# Designing a minibinder against a MaoC-like protein

The target is a MaoC-like domain-containing protein from Actinomycetota, and the sequence shown may be one domain of it. The binder has 86 residues.

Target sequence: MIAAAHLEDIEVGASFQTARRTVTEADIVAFAGVSGDFNPLHVDELFVCEQTPFEGRIAHGPLVLSMSYGLASVRDGWKILALVECQRRFRAPVYPGDTVWAELEVLETRPSSSRPGVGFATLAVEVRSDRGEVVQSGRDVLMIATRGSEA

Starting binder: SGIDATVLERERNGNRVRAEARIEWKNRKGETFTAYVVGYVNLATGMAEIDPDSPDAERVRHIQQFVEAEIGDKAVELEEAAEAAS

Here is the predicted structure of the unmutated complex.
Amino acid sequence: MIAAAHLEDIEVGASFQTARRTVTEADIVAFAGVSGDFNPLHVDELFVCEQTPFEGRIAHGPLVLSMSYGLASVRDGWKILALVECQRRFRAPVYPGDTVWAELEVLETRPSSSRPGVGFATLAVEVRSDRGEVVQSGRDVLMIATRGSEA
Amino acid sequence: SGIDATVLERERNGNRVRAEARIEWKNRKGETFTAYVVGYVNLATGMAEIDPDSPDAERVRHIQQFVEAEIGDKAVELEEAAEAAS
């Protein structure tokens, strides 16, 4: 399969597995600070022990989602203009020390009917962990340049 | 996730399902928690949202995303089974 750059190069049905990344307590602390999300799930070991079935503090769903985008180096050559839509189901907790990666599949590509030079790719996304779980699943819609956008 | 959803009642309109669910989990000390919520499920995506007016919406607030995932899965399974039986 040739490396894709424009919408026309992206083949429906193509699938990819990303590199892996270990989630750390430092990542969680930094994301809490950046996002302002200090939900006790992420910062309070006693709350987690008392109120939830979880082993300890967990990563923010959006942190792991953000990591899945960074791990998607297989798309680094794509002329991505924007992330248009993101849908995620958060299926399992991610703990400090867990290693995650994503599995992606191109479900659809379509040129924009109203905007010349761009189109959309829809990808199925599963984020998996070394605990053997799918921790997130969903779909991303990316706006991607077409070759018709060139002068 | 350690969180179990049981759909008690459901009402379907097209691709939308209103599900009344019982949610159960145990904390790390083995204490059992039970909550009753209403979820709205989009069958095309499996995405669920808890109705904030549910009887126990506040009780599940901190784990809401995992509760929504469980309700979504159960609702899709039940509707697929119902379609296969028809």

The target's site includes helical residues P40, L41, F47 and C49 to Q51, loop residues N39, T52 to E55, I58 and R91 to P93, and a strand from Q87 to F90.

All structures and outcomes here are computed predictions, judged at the interface, and none is measured. Every swap is in the binder, and each variant is compared with the parent sequence, the best design up to that point.

## F66I

Q: Binder F66, in helix 2, lies against target F54, I58, F90, R91, A92 and P93. What does F66I do?

A: It ranks far lower. Isoleucine keeps only target F54, and new contacts elsewhere, such as binder I63 with target L41, do not compensate. A branched side chain probably cannot span this largely hydrophobic pocket as the ring does.

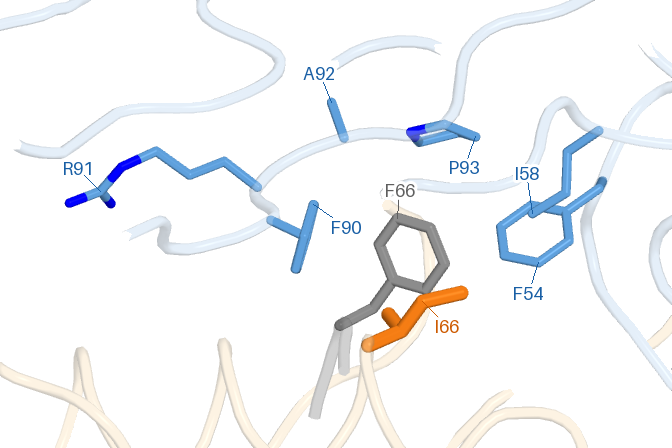
F66I beside target F54, I58 and F90 to P93; in close-ups the old side chain is gray, the new one orange and target residues blue. Here and below, any dashes link polar atoms that lie close in one sampled model; some don't hold up in repeat predictions, and the text doesn't count them.

## F66A

Q: How does F66A fare, with a methyl group replacing the ring between target F54 and F90?

A: It is predicted to be very damaging. The binder can no longer be placed reliably, which suggests that filling this pocket anchors the complex.

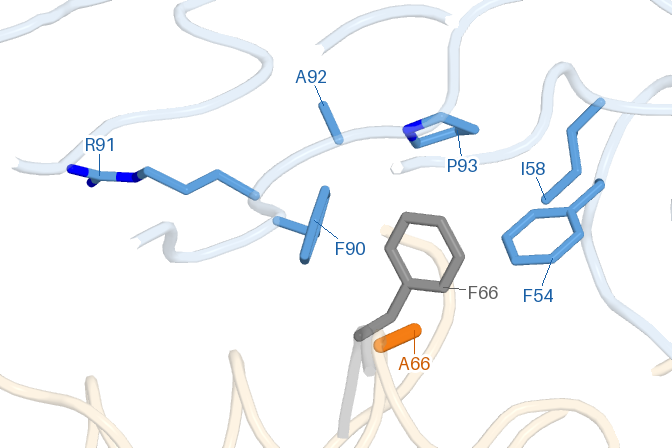
F66A with target F54, I58 and F90 to P93.

## N27Y

Q: Binder N27, in strand 2, hydrogen-bonds to the backbone of target E50 and rests against E50 and Q51. What follows from N27Y?

A: The variant ranks much lower, and its position on the target is uncertain. Tyrosine is plausibly too long to reproduce the small amide's close hydrogen bond.

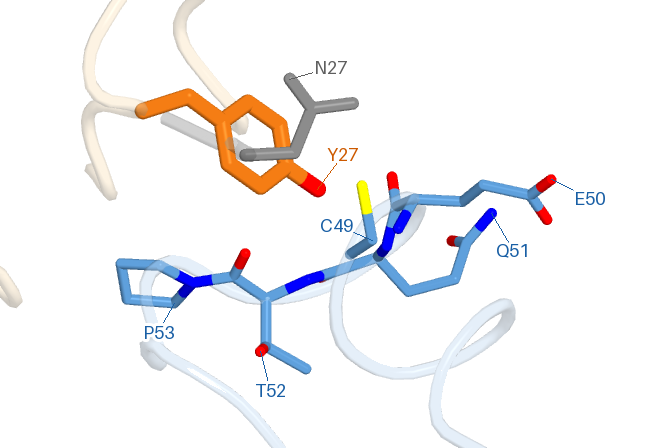
N27Y overlaid on the parent's pose, with target C49 to P53.

## F66V

Q: What about F66V, which offers valine to the pocket lined by target F54, I58 and F90?

A: This swap is expected to hurt badly, and no dependable binding arrangement emerges. Taken with isoleucine and alanine, it suggests that hydrophobicity is insufficient without the ring's size and shape.

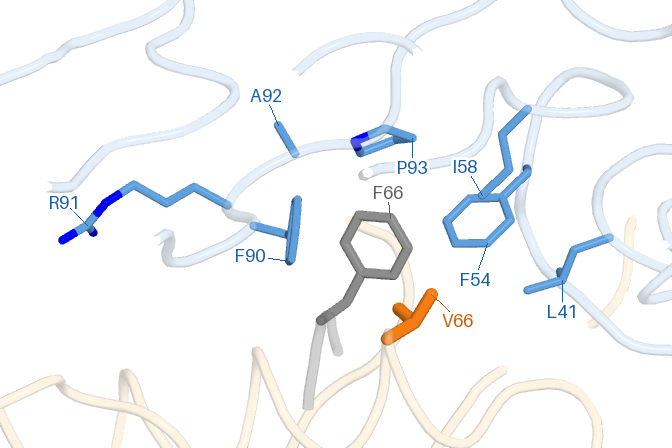
F66V with target L41, F54, I58 and F90 to P93.

## A69T

Q: Binder A69, in helix 2, makes a backbone hydrogen bond with target R89. What does A69T change?

A: It ranks higher, and this variant becomes the parent sequence. Threonine keeps that bond, adds one to the backbone of target F90, and settles against F90 and R91, although binder I3 loses target F54. A compact side chain with both a hydroxyl and a methyl probably suits this spot, where backbone is exposed beside larger side chains.

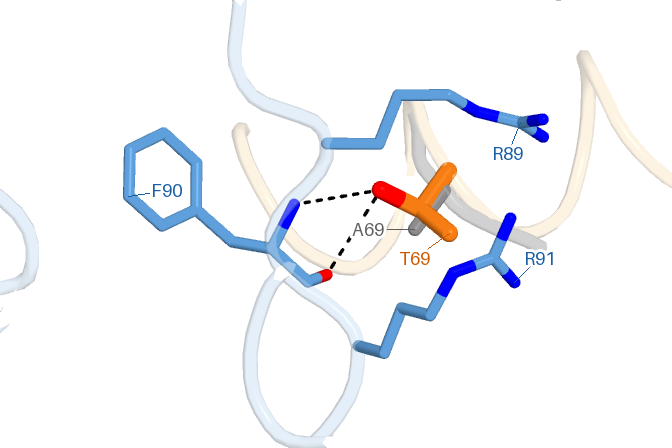
A69T with target R89, F90 and R91.

## W25L

Q: Binder W25, in strand 2, hydrogen-bonds to the backbone of target Q51 and covers T52 and P53. How does W25L compare?

A: It ranks far below the parent sequence. Leucine reaches only target P53, and binder F33 loses target Q51. A new salt bridge from binder R28 to target E45 does not rescue it. The likely cost is losing the indole, which offers both a broad face and a hydrogen-bond donor.

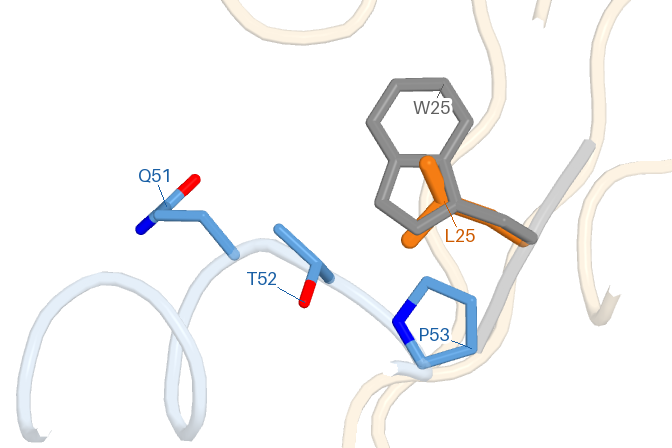
W25L with target Q51, T52 and P53.

## F66W + T69L

Q: Binder F66 fills the pocket beside target F90, while binder T69 hydrogen-bonds with target R89 and F90. What happens with F66W + T69L?

A: The pair is predicted to be highly damaging. Tryptophan misses target F90 and R91, leucine only grazes R89 to R91, and binder D73 loses its salt bridge to R91. The added bulk may push helix 2 away from this stretch, though the swaps' shares cannot be separated here.

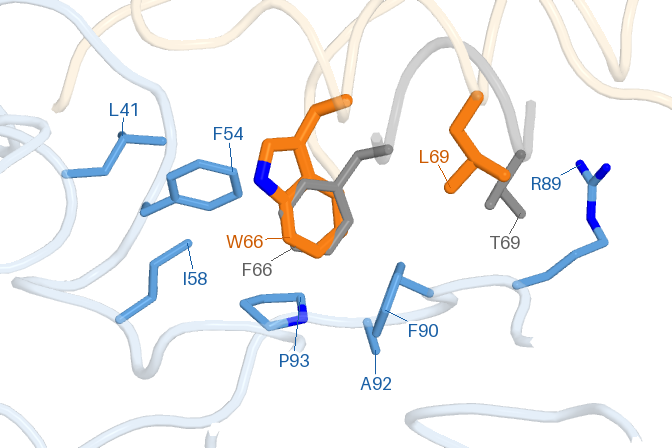
F66W + T69L with target L41, F54, I58, R89, F90, A92 and P93.

## R28Q + Q65D

Q: Binder R28, in a loop, pairs backbone to backbone with target C49 and touches C49, F54 and E55. Binder Q65, in helix 2, touches target F90. What comes of R28Q + Q65D?

A: Together they are expected to help, and both join A69T in the parent sequence. Glutamine keeps the old contacts and adds hydrogen bonds to the backbone of target P53 and F54, while aspartate still touches F90. The shorter amide may fit the target loop better, and the acid may complement nearby target arginines, but neither swap is tested alone.

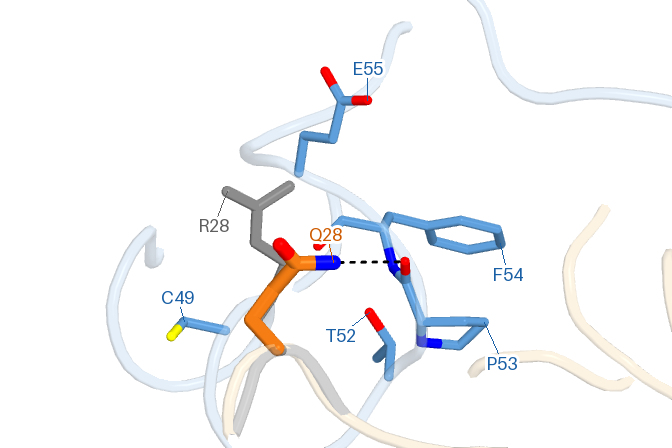
R28Q with target C49 and T52 to E55.

## D4E

Q: Binder D4, in strand 1, has no lasting contact with the target. Does D4E matter?

A: It is predicted to be tolerated, ranking about level, and is not kept. Glutamate also stays clear of the target and preserves the charge. Binder Q28 loses its hydrogen bond to target F54 at no evident cost.

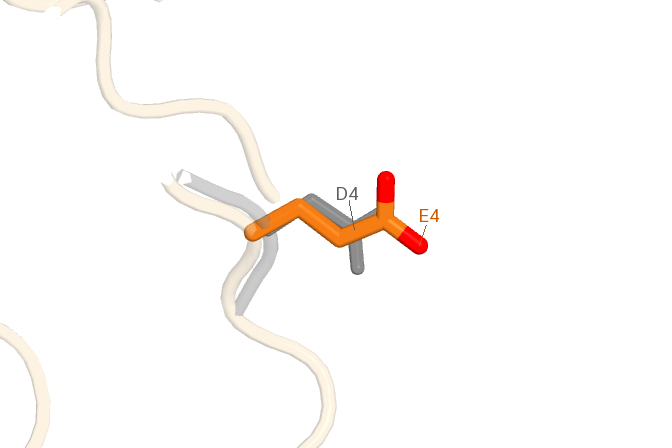
D4E, with no target residue near enough to be drawn.

## S1D + F33I

Q: Binder S1 brushes target P53, F54, R91 and P93, and binder F33, in strand 3, leans on target Q51. Where does S1D + F33I rank?

A: It ranks much lower. Aspartate makes only glancing contacts, now including target A92, and isoleucine still meets Q51. These small changes do not explain so large a drop.

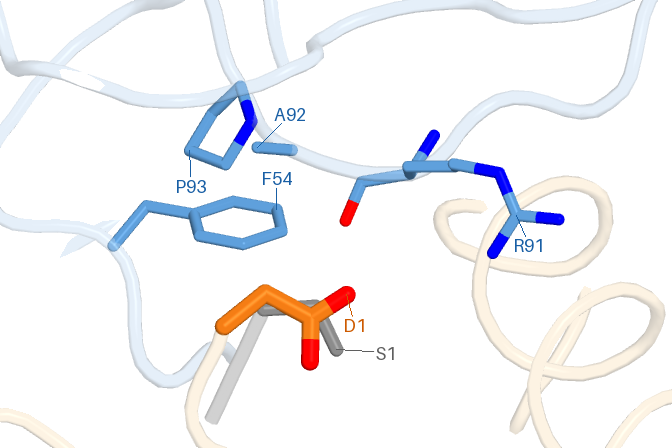
S1D with target F54, R91, A92 and P93.

## I3A + F33I

Q: Binder I3, in the opening loop, rests on target P53, and binder F33 on target Q51. What is the effect of I3A + F33I?

A: The pair is expected to hurt severely, and the model finds no trustworthy placement. Both swaps shrink hydrophobic side chains, possibly weakening support around target Q51 to P53. F33I is shared with the previous variant, making it a suspect without proving it responsible.

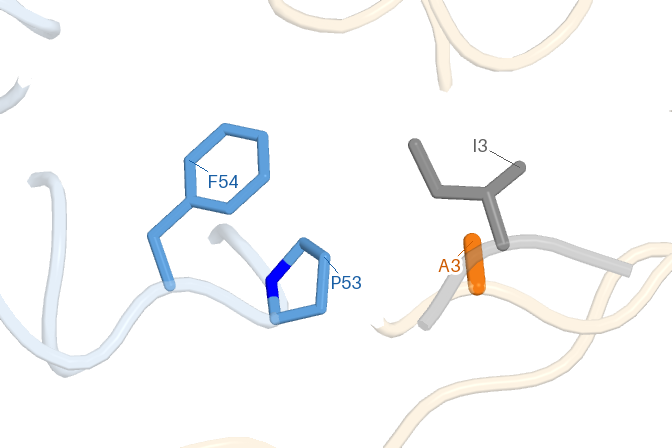
I3A with target P53 and F54.

## F66W

Q: Binder F66 contacts target F54, I58 and F90 to P93. What does F66W do on its own?

A: It ranks lower, though less drastically than the smaller replacements did. Tryptophan keeps all those partners, but binder T69 no longer lies against target F90 and R91, and binder M47 loses target R88. The larger ring seems to fill the pocket while displacing its neighbors.

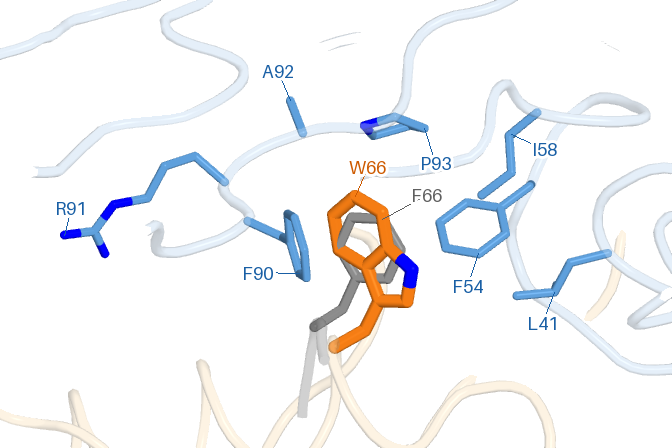
F66W with target L41, F54, I58 and F90 to P93.

## T45A + D65Y

Q: Binder T45, in a loop, touches target Q87, and binder D65 touches target F90. How does T45A + D65Y fare?

A: It is predicted to be damaging. Alanine gives up Q87 and only skims target R89, tyrosine gains no partner beyond F90, and binder M47 loses target R88. Either a looser hold on the strand or the lost negative charge could contribute.

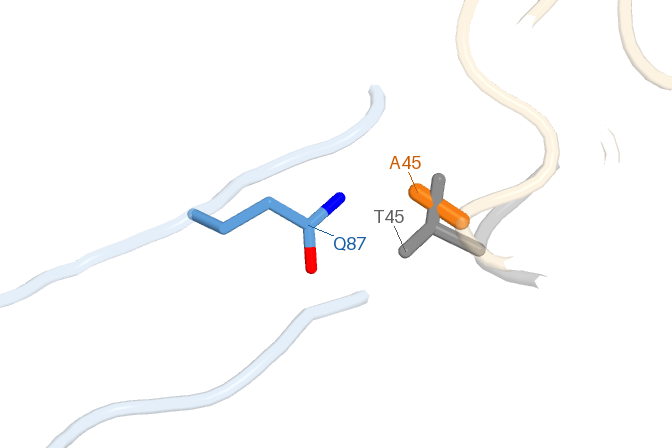
T45A with target Q87.

## F33L + G72L

Q: Binder F33 sits against target Q51, while binder G72, in helix 2, is in faint contact with target R89. What does F33L + G72L bring?

A: The variant ranks far lower. Binder L33 scarcely reaches target E50 and Q51. Binder L72 now presses on R89, but binder M47 loses R88 and R89, and binder T69 loses its bond to R89. The new bulk may crowd out existing contacts, and the missing ring may add to the cost.

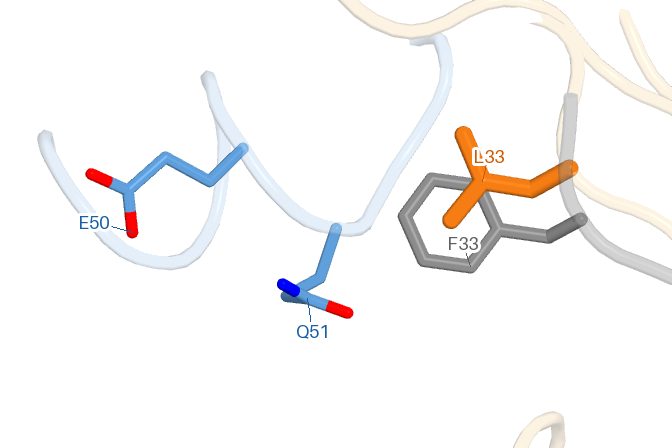
F33L with target E50 and Q51.

## G2E + T45M

Q: Binder G2 grazes target P53, and binder T45 meets target Q87. What results from G2E + T45M?

A: A large drop in rank follows, with no reliable model of the complex. Glutamate reduces the flexibility of the binder's opening loop, and methionine replaces a short polar side chain beside the target strand. Either could matter, and there are no dependable contacts to decide between them.

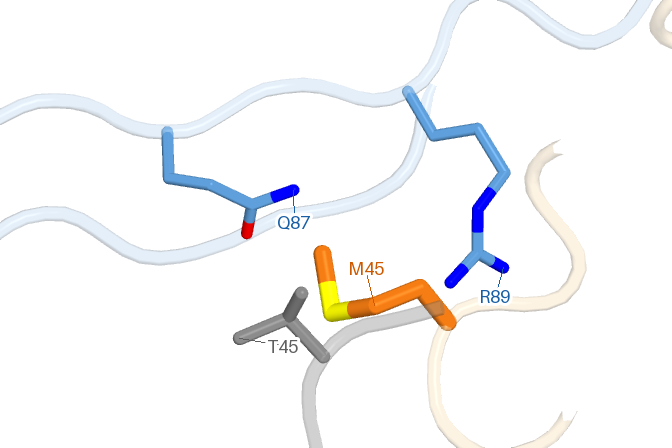
T45M with target Q87 and R89.

## D65E

Q: Binder D65 lies against target F90. What changes when D65E lengthens the acid?

A: The rank is essentially unchanged, so the parent sequence keeps aspartate. Glutamate still meets F90, while binder M47 loses target R88. Side-chain length appears to matter little between these acids.

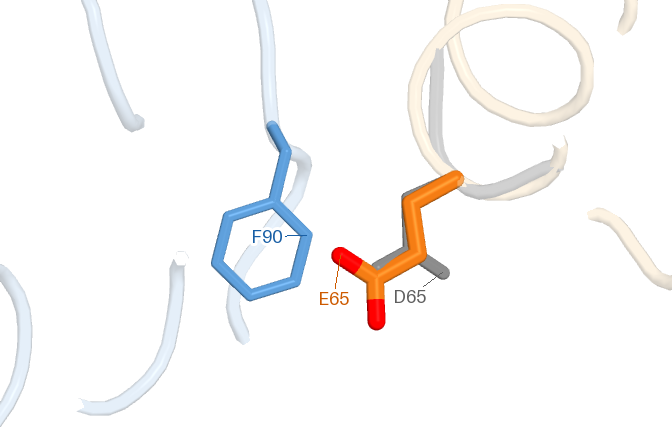
D65E with target F90.

## M47A + D73P

Q: Binder M47, in strand 4, lies along target Q87 to R89, and binder D73, in helix 2, forms salt bridges with target R89 and R91. How does M47A + D73P compare?

A: It is expected to hurt greatly. Alanine hardly reaches R89, proline makes no persistent contact, and binder T69 loses its bond to R89, although binder T45 gains one. The pair removes both packing and charge pairing, and proline may also distort the helix.

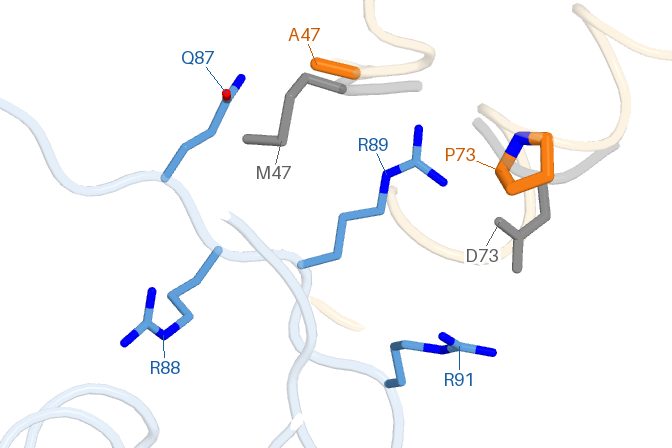
M47A + D73P with target Q87, R88, R89 and R91.

## G2E + D73S

Q: Binder G2 lightly touches target P53, and binder D73 pairs with target R89 and R91. What is predicted for G2E + D73S?

A: It ranks lower. Glutamate still only brushes P53, serine offers a hydrogen bond to R89 in place of the salt bridges, and binder Q28 loses its bond to target F54. The lost charge pairing is a plausible cause, though G2E may contribute.

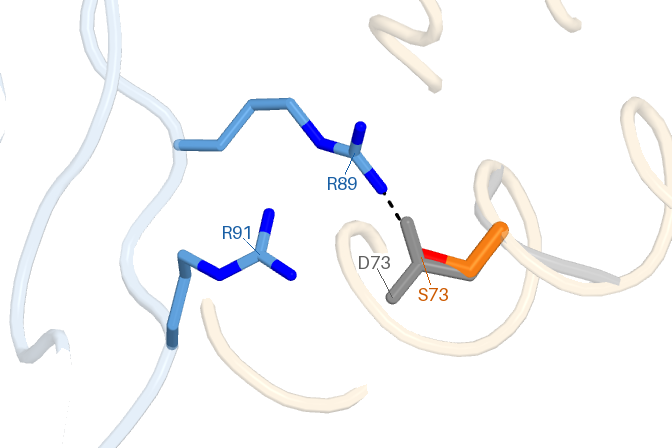
D73S with target R89 and R91.

## S1H + F33L

Q: Binder S1 skims target P53, F54, R91 and P93, while binder F33 contacts target Q51. What does S1H + F33L do?

A: It is predicted to be strongly damaging. Histidine gains a hydrogen bond to the backbone of target R91 and contact with A92, but leucine only grazes target E50 and Q51. Every variant lacking binder F33 ranks far lower, which suggests the ring matters, perhaps by bracing the binder, although it is never swapped alone.

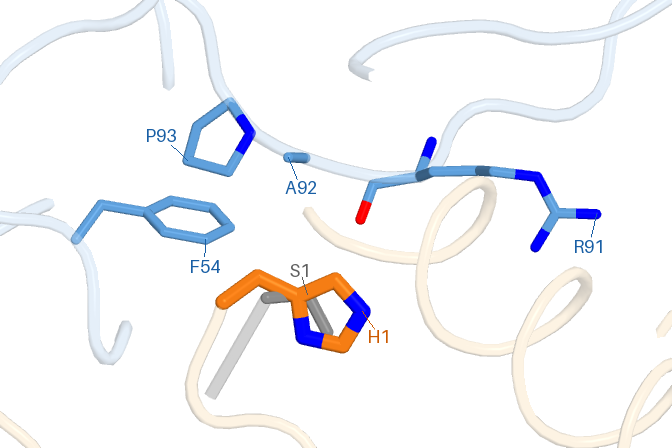
S1H with target F54, R91, A92 and P93.

## The final design

The best design overall carries R28Q + Q65D + A69T. It ranks higher than the starting binder, and its interface is predicted with confidence.

Final binder: SGIDATVLERERNGNRVRAEARIEWKNQKGETFTAYVVGYVNLATGMAEIDPDSPDAERVRHIQDFVETEIGDKAVELEEAAEAAS

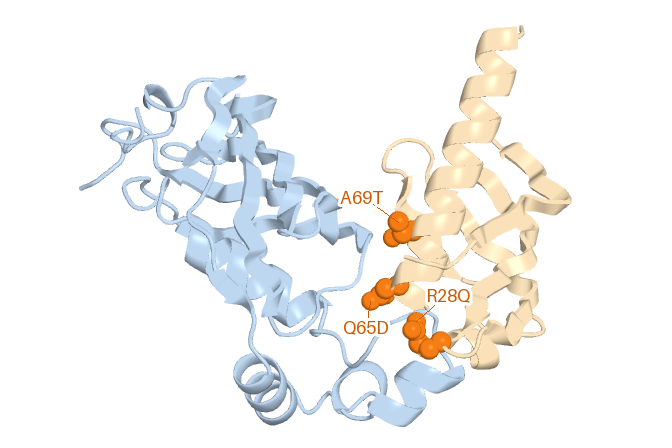
The final complex, with the target pale blue, the binder pale orange and the side chains that differ from the start as orange spheres.

## What this target wants from a binder

The predictions favor phenylalanine at binder position 66, in the pocket formed by target F54, I58 and F90 to P93. Smaller hydrophobic residues rank far lower, and tryptophan appears oversized.

Along target C49 to E55, they favor side chains that hydrogen-bond to backbone: tryptophan at binder 25, asparagine at 27 and, on evidence from a paired swap, glutamine at 28. Phenylalanine at binder 33 also looks worth keeping.

Along target Q87 to R91, they most clearly favor threonine at binder 69. Paired swaps also point to aspartate at binder 73 for the arginines, methionine at 47 and threonine at 45. Either acid serves at binder 65.

The predictions argue against shrinking the interface's aromatic rings, removing the charge at binder 73, or adding bulk at binder 27, 69 or 72. A new contact is not expected to help when established ones are lost along the way.